# Reading a nanobody interface with SdhE

The target is the FAD assembly factor SdhE from Suttonella, or possibly one domain of it, and the binder is a 126-residue nanobody. All structures and binding effects here are computed rather than measured, so they may be mistaken.

Target sequence: MNPRLKWLCRRGMKELDLLMESYLQQDYPQASKARQVAFEKLLGYQDPLILDLLFGRERDADAEVQALIDILHDYQVAKAGE

Starting design: QVQLVESGGGLVQPGGSLRLSCAASGSTFSEKPMGWYRQAPGKQRELVAHITRRGITNYADSVKGRFTISRDNAKNTVYLQMNSLKPEDTAVYYCNEIGLGLEDGRIVIIPNYGSWGQGTQVTVSS

A model of the two together, with the target as the first chain:
Amino acid sequence: MNPRLKWLCRRGMKELDLLMESYLQQDYPQASKARQVAFEKLLGYQDPLILDLLFGRERDADAEVQALIDILHDYQVAKAGE
Amino acid sequence: QVQLVESGGGLVQPGGSLRLSCAASGSTFSEKPMGWYRQAPGKQRELVAHITRRGITNYADSVKGRFTISRDNAKNTVYLQMNSLKPEDTAVYYCNEIGLGLEDGRIVIIPNYGSWGQGTQVTVSS
Repeated sequence: MNPRLKWLCRRGMKELDLLMESYLQQDYPQASKARQVAFEKLLGYQDPLILDLLFGRERDADAEVQALIDILHDYQVAKAGE
Repeated sequence: QVQLVESGGGLVQPGGSLRLSCAASGSTFSEKPMGWYRQAPGKQRELVAHITRRGITNYADSVKGRFTISRDNAKNTVYLQMNSLKPEDTAVYYCNEIGLGLEDGRIVIIPNYGSWGQGTQVTVSS
């Protein structure tokens, strides 16, 4: 696991931290290069923007980032039911 | 704006089965997680089952093992198969898109409050 990316996943909000770290650990290694770049770009956003995207209040003009947001949204919905 | 039409409710005896349907229009159904809610008289609406866009399902403890949620994205339809029905399952059943929100610093599942349909009545009575 890339230490820089692991550090960037730590945002100070427990559920967001878990979501980002889970993706980094479980899906990022097998993701396409485009998806990996999109994840790294997303980690560079401020938390309010990430939450707006995740909650559907905003959409990203970068189609790869928006596709990743949709995947993360689905993961969080699935986890919230546990 | 999504429009939702629930159907398949009715009067059944305890132990019976019903299959509810939810037809969605005016949205990108295949891009949305969906949920079934129910509301008994005098009670708040509660989420009983939900399904992600990829088909991962979750259930409230009170219905687990008896209810099955499924989706047909080609038909923009969500189903709720209800088996082994009990009198406490009596309620109006609603489907809805679901998403994420923030409540007390936690990420929670929320419905689209602007899209509720009329619901379908399920009555379980001897």

Residues are numbered sequentially along each chain, not by an antibody scheme. The nanobody's CDR2 loop lies along the target's C-terminal helix, where binder Thr52, Arg53 and Arg54 converge on target Asp74. In CDR1, Pro33 rests on target His73 and Val77. In CDR3, Leu100, Leu102 and Ile107 gather around target Phe55. This is the first working design; each variant is made from, and compared with, the working design of the moment.

## 1. T52Q and L100G

This variant ranks far worse. Binder Thr52 hydrogen-bonds to target Asp74, while Leu100 nestles among target Leu54, Phe55, His73, Gln76 and Val77. Glycine would remove that packing and glutamine might overreach the aspartate, but the variant has no reliable pose to check.

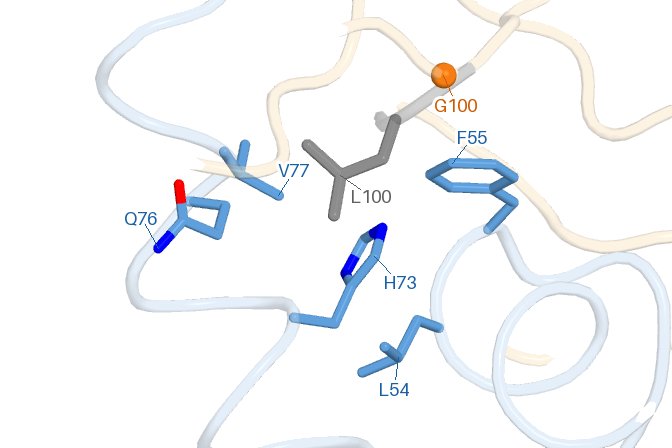
L100G beside target Leu54, Phe55 and Val77, with the old side chain gray, the new one orange and target residues blue. Here and below, any dashes link polar atoms that lie close in one sampled model; only those that persist from model to model count as bonds in the text.

## 2. H50Y and L100Q

The pair is predicted to bind far worse, and its placement is uncertain. Binder His50 hydrogen-bonds to the backbone of target Val77. Tyrosine adds bulk there, while glutamine brings an amide to a largely nonpolar patch; either could be costly.

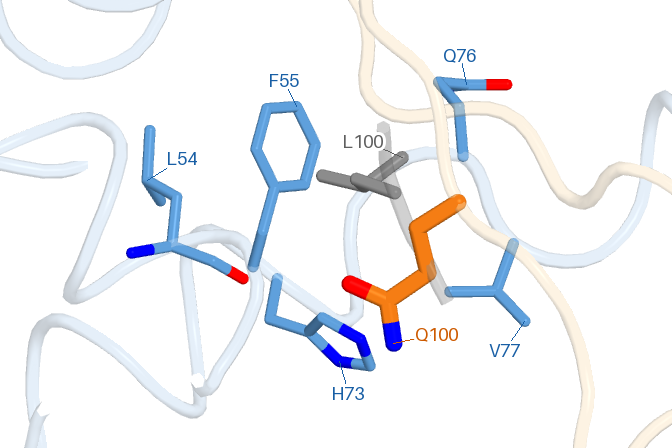
L100Q with target Phe55, His73 and Gln76.

## 3. N58D and L100V

These mutations are expected to reduce affinity sharply. Binder Asn58 hydrogen-bonds to the backbone of target Ala78, and aspartate cannot donate such a bond. Valine stays hydrophobic but may fall short of leucine's contacts. Without a dependable pose, both ideas remain inferences.

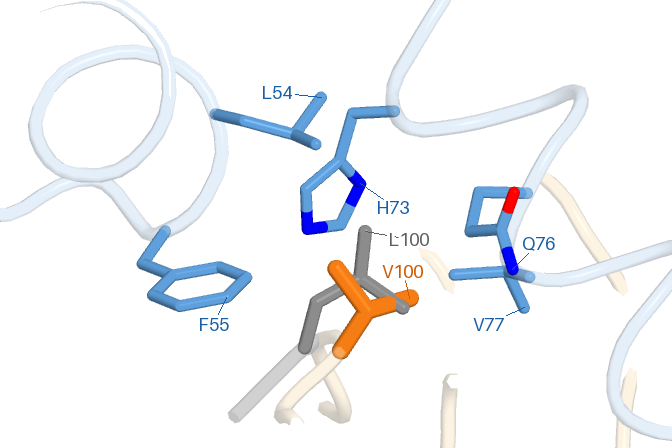
L100V, overlaid on the working design's pose, near target Leu54, Phe55 and Val77.

## 4. L100F and D104G

The result ranks far worse and cannot be placed reliably. Binder Asp104 has no lasting target contact, which points suspicion at the ring replacing Leu100, although glycine could also loosen CDR3.

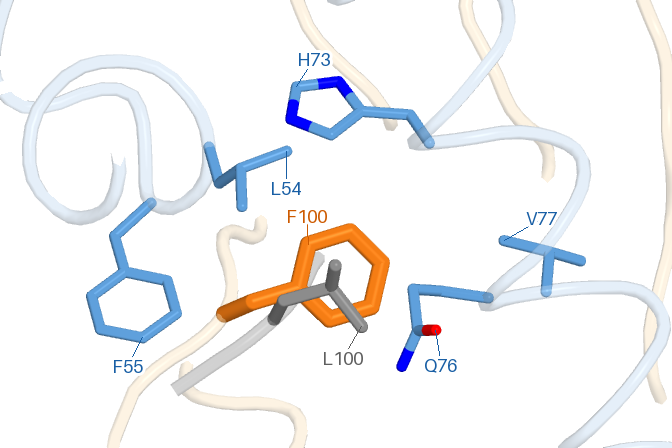
L100F among target Phe55, His73 and Val77.

## 5. G105L and I107K

Predicted binding is much worse, with no trustworthy pose. Binder Gly105 only grazes target Met13, whereas Ile107 lies against target Met13, Glu15, Phe55 and Gln76, its backbone hydrogen-bonding to Glu15. Burying lysine may cost more than the nearby acid repays, and replacing glycine may strain the loop.

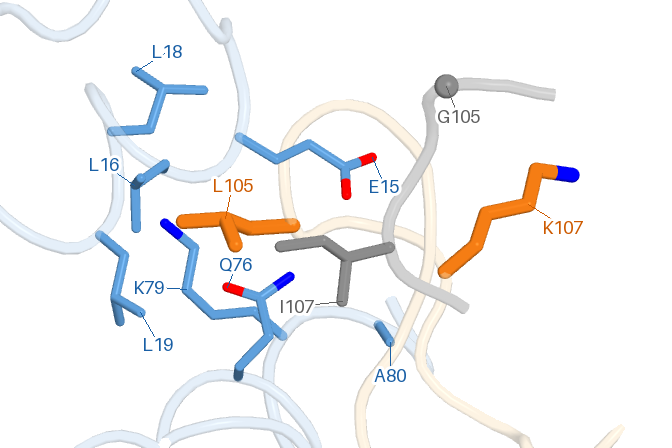
I107K and G105L, overlaid on the working design's pose, with target Glu15, Leu16 and Gln76.

## 6. H50R and I56M

Together these rank better, and both enter the working design. Binder Arg50 keeps the hydrogen bond to target Val77's backbone, packs against that residue and also bonds to the backbone of target Ala80. Arginine's long, positive side chain plausibly suits the exposed carbonyls at a helix end.

Where binder Ile56 meets only target Ala78, Met56 extends across Asp74 and Tyr75 too. Nearby, binder Arg54 gains target Ile71 and binder Ile109 gains target Val77, though Asn58 leaves target Gly81. The two mutations share the credit.

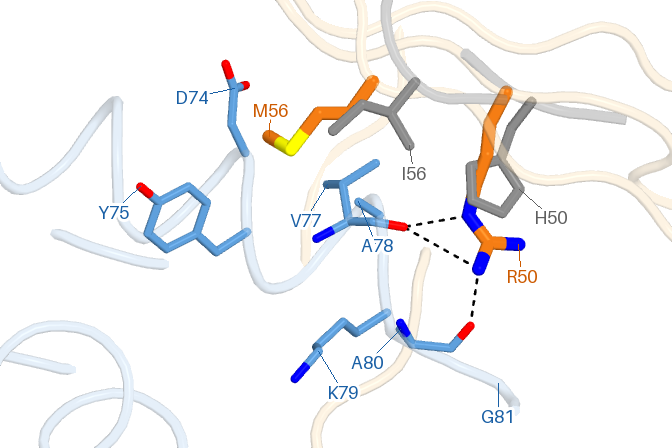
H50R and I56M along target Asp74, Tyr75, Val77, Ala78 and Ala80.

## 7. T52L

This mutation is predicted to weaken binding. Leucine touches target Asp74, Val77 and Ala78, just as threonine does. However, binder Met56 loses target Asp74 and Tyr75, and binder Asn58 loses its bond to target Ala78, suggesting that the larger side chain crowds its neighbors.

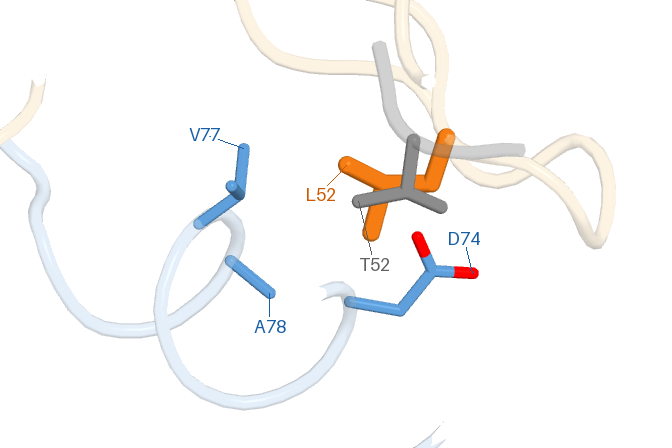
T52L facing target Asp74, Val77 and Ala78.

## 8. L102N and I107V

The variant ranks worse. Binder Asn102 still meets target Phe55, though an amide is probably a poorer partner for the ring than leucine. Val107 retains only packing against target Glu15, giving up Met13, Phe55, Gln76 and the backbone hydrogen bond.

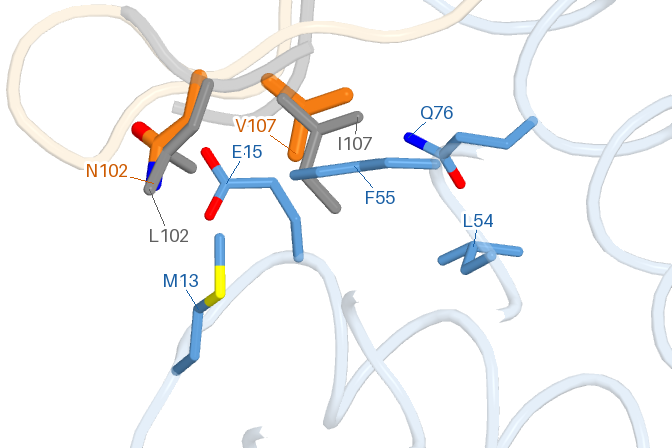
I107V and L102N near target Met13, Glu15 and Phe55.

## 9. R53Q and I107F

This combination is expected to enhance affinity, and both mutations are carried forward. Binder Phe107 keeps isoleucine's contacts and reaches target Leu51. Binder Leu102 picks up target Met13, while Leu100 lets go of target Leu54.

Gln53 gives up arginine's salt bridges to target Asp70 and Asp74 and its hydrogen bond to target His73, keeping only a backbone bond to Asp74. Binder Thr52 regains its own bond to that aspartate. Fuller hydrophobic packing may outweigh the lost salt bridges, but neither mutation is tested alone.

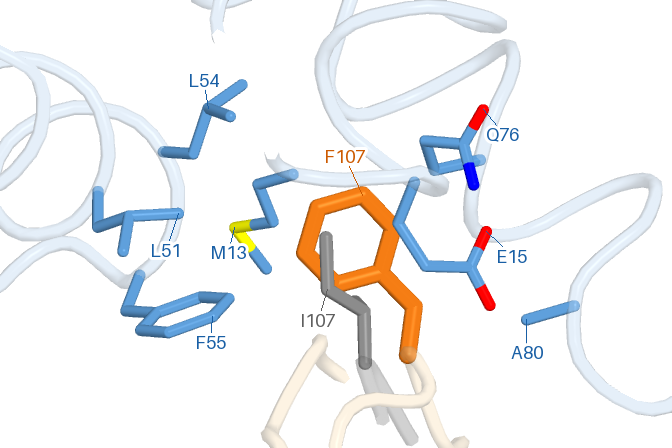
I107F among target Met13, Glu15, Leu51 and Phe55.

## 10. R50H and F107I

Restoring these starting residues ranks far worse. His50 lacks arginine's bond to target Ala80, Ile107 no longer reaches target Leu51, and binder Leu102 loses target Met13. The shorter side chains appear to weaken both sides of the interface.

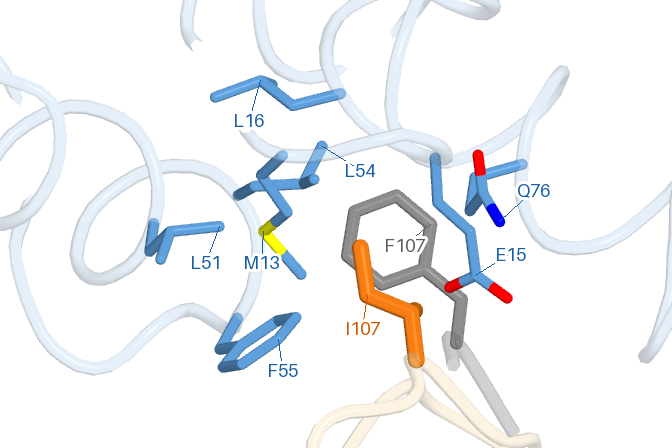
F107I with target Met13, Leu51 and Phe55.

## 11. L100K and F107V

Expected affinity drops steeply, and no convincing pose emerges. Lysine puts a charge where binder Leu100 meets target Phe55 and Val77, while valine removes Phe107's broad ring. Both plausibly undermine the same hydrophobic cluster.

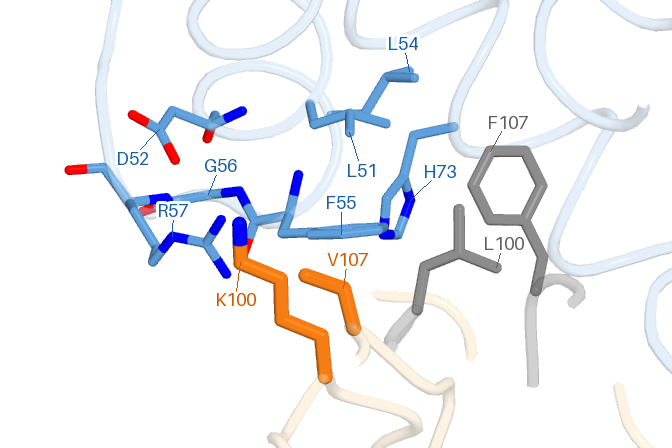
F107V and L100K, overlaid on the working design's pose, near target Leu51, Phe55 and His73.

## 12. L102K and G105D

This variant ranks about the same, so the working design stands. Like leucine, binder Lys102 lies against target Met13 and Phe55, perhaps using its hydrocarbon stem while the charge stays in water. Asp105, like glycine, only brushes target Met13 and Glu15.

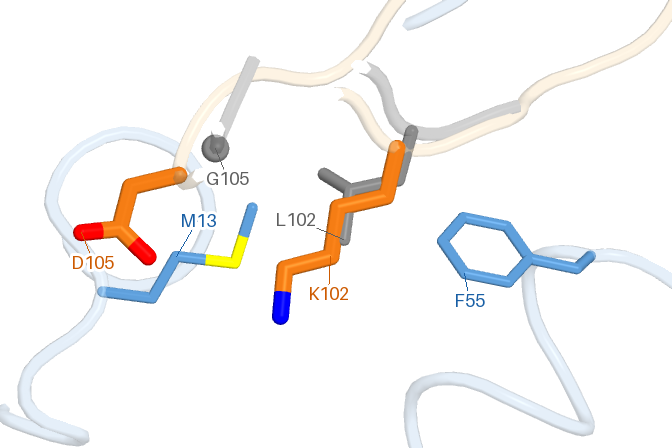
L102K and G105D beside target Met13 and Phe55.

## 13. R50Y

The tyrosine variant is predicted to bind far worse. Tyr50 hydrogen-bonds to the target backbone at Val77, Ala78 and Gly81, but not Ala80. Binder Met56, Asn58 and Ile98 lose contacts with target Tyr75, Glu82 and Val77, respectively, although other contacts appear. This mixed exchange does not explain so large a fall; losing the positive charge near the helix end may contribute.

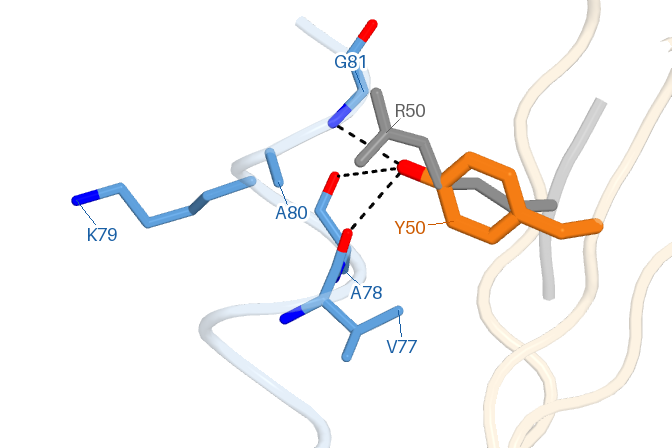
R50Y alongside target Val77 through Gly81.

## 14. M56I and F107I

These reversions rank worse. Binder Ile56 loses target Asp74, Ile107 loses target Leu51, and Leu102 loses target Met13. Variant 10 shares F107I and falls further, which suggests that Arg50 matters more than Met56.

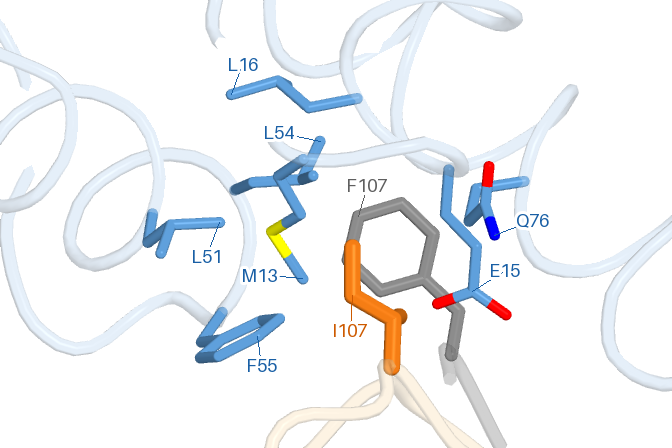
F107I near target Glu15, Leu51 and Phe55.

## 15. L100W and G101M

A large loss of affinity is predicted, and the pose is unresolved. Tryptophan may overfill binder Leu100's space between target Phe55 and the C-terminal helix. Binder Gly101 scarcely meets Phe55, but its flexibility may help shape the loop.

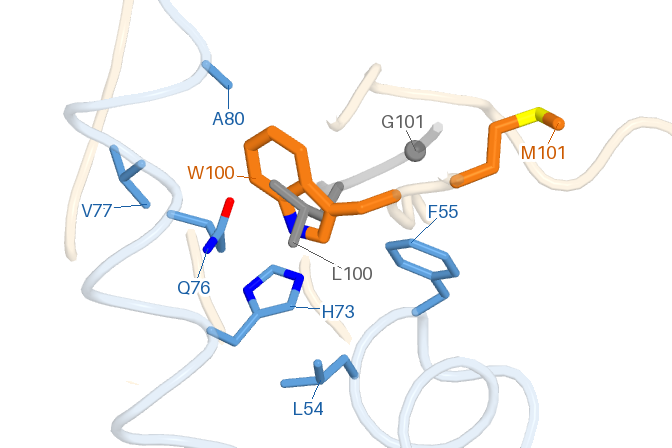
L100W and G101M with target Phe55, His73 and Val77.

## 16. L102M

This single mutation ranks better and joins the working design. Binder Met102 touches target Met13 and Phe55 as leucine does, while Leu100 loses target Val77, so the contacts alone do not explain the gain. A flexible, sulfur-containing chain may simply fit more comfortably against the ring.

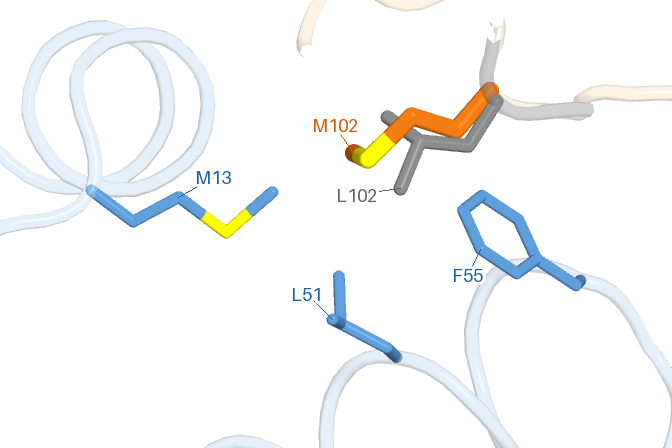
L102M beside target Met13, Leu51 and Phe55.

## 17. M56I and M102F

The pair is predicted to bind much worse. Binder Ile56 retains only target Ala78, while Phe102 still meets target Met13 and Phe55. Despite some new CDR3 packing, binder Phe107 and Arg54 lose hydrogen bonds to target Glu15 and Asp70, respectively, and Arg50 stops packing against target Val77. The rigid ring may shift how the nanobody sits, though M56I could also contribute.

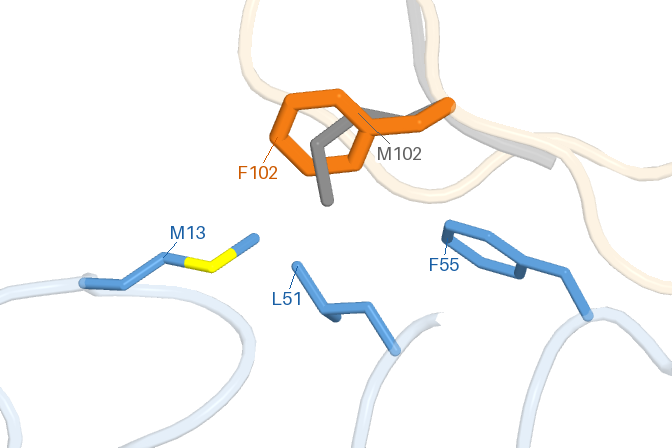
M102F with target Met13, Leu51 and Phe55.

## 18. T52E and V108Y

This variant ranks far worse and has no settled pose. Glutamate replaces binder Thr52's hydrogen bond to target Asp74 with likely charge repulsion. Binder Val108 only skims target Ala80, and tyrosine's effect there is unknown.

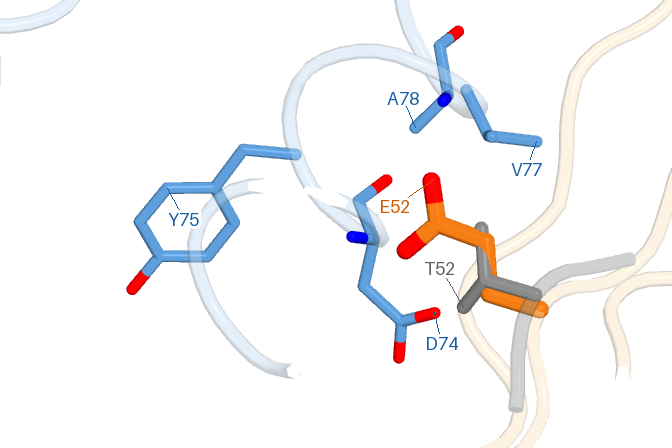
T52E, overlaid on the working design's pose, near target Asp74, Val77 and Ala78.

## The resulting design

The best design overall is variant 16, carrying H50R, R53Q, I56M, L102M and I107F. It ranks far better than the start, and its interface is confidently predicted.

Final sequence: QVQLVESGGGLVQPGGSLRLSCAASGSTFSEKPMGWYRQAPGKQRELVARITQRGMTNYADSVKGRFTISRDNAKNTVYLQMNSLKPEDTAVYYCNEIGLGMEDGRFVIIPNYGSWGQGTQVTVSS

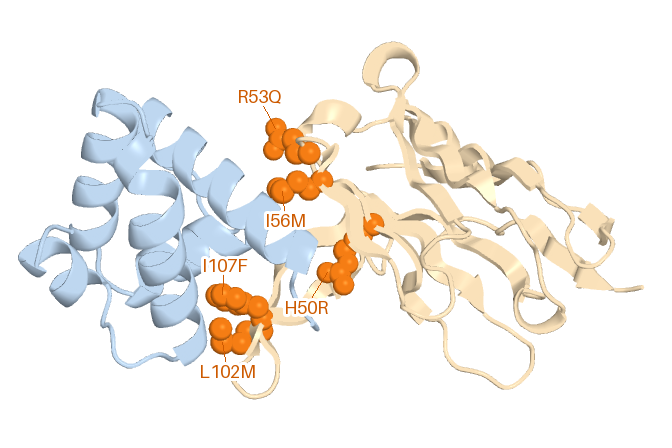
The whole final complex, with the target pale blue, the binder pale orange and side chains changed from the start as orange spheres.

## What this target wants from a binder

Along the target's C-terminal helix, the predictions favor binder Arg50 bonding to the backbone, a small, polar Thr52 beside target Asp74, and probably a flexible Met56. Binder Arg54 supplies a salt bridge to that aspartate and Asn58 adds hydrogen bonds, while position 53 can do without a charge.

Around target Phe55, they favor closely fitted hydrophobic side chains: binder Leu100, Met102 and Phe107, the last supported only by paired mutations. Every variant replacing Leu100 ranks far worse, whether the substitute is smaller, larger, polar or charged, although each carries a second mutation.

The predictions argue against bulk or negative charge at binder position 52, tyrosine at 50, a short or charged residue at 107, and possibly a ring at 102. Throughout, they seem to reward a side chain's shape and reach more than added bulk or extra contacts alone.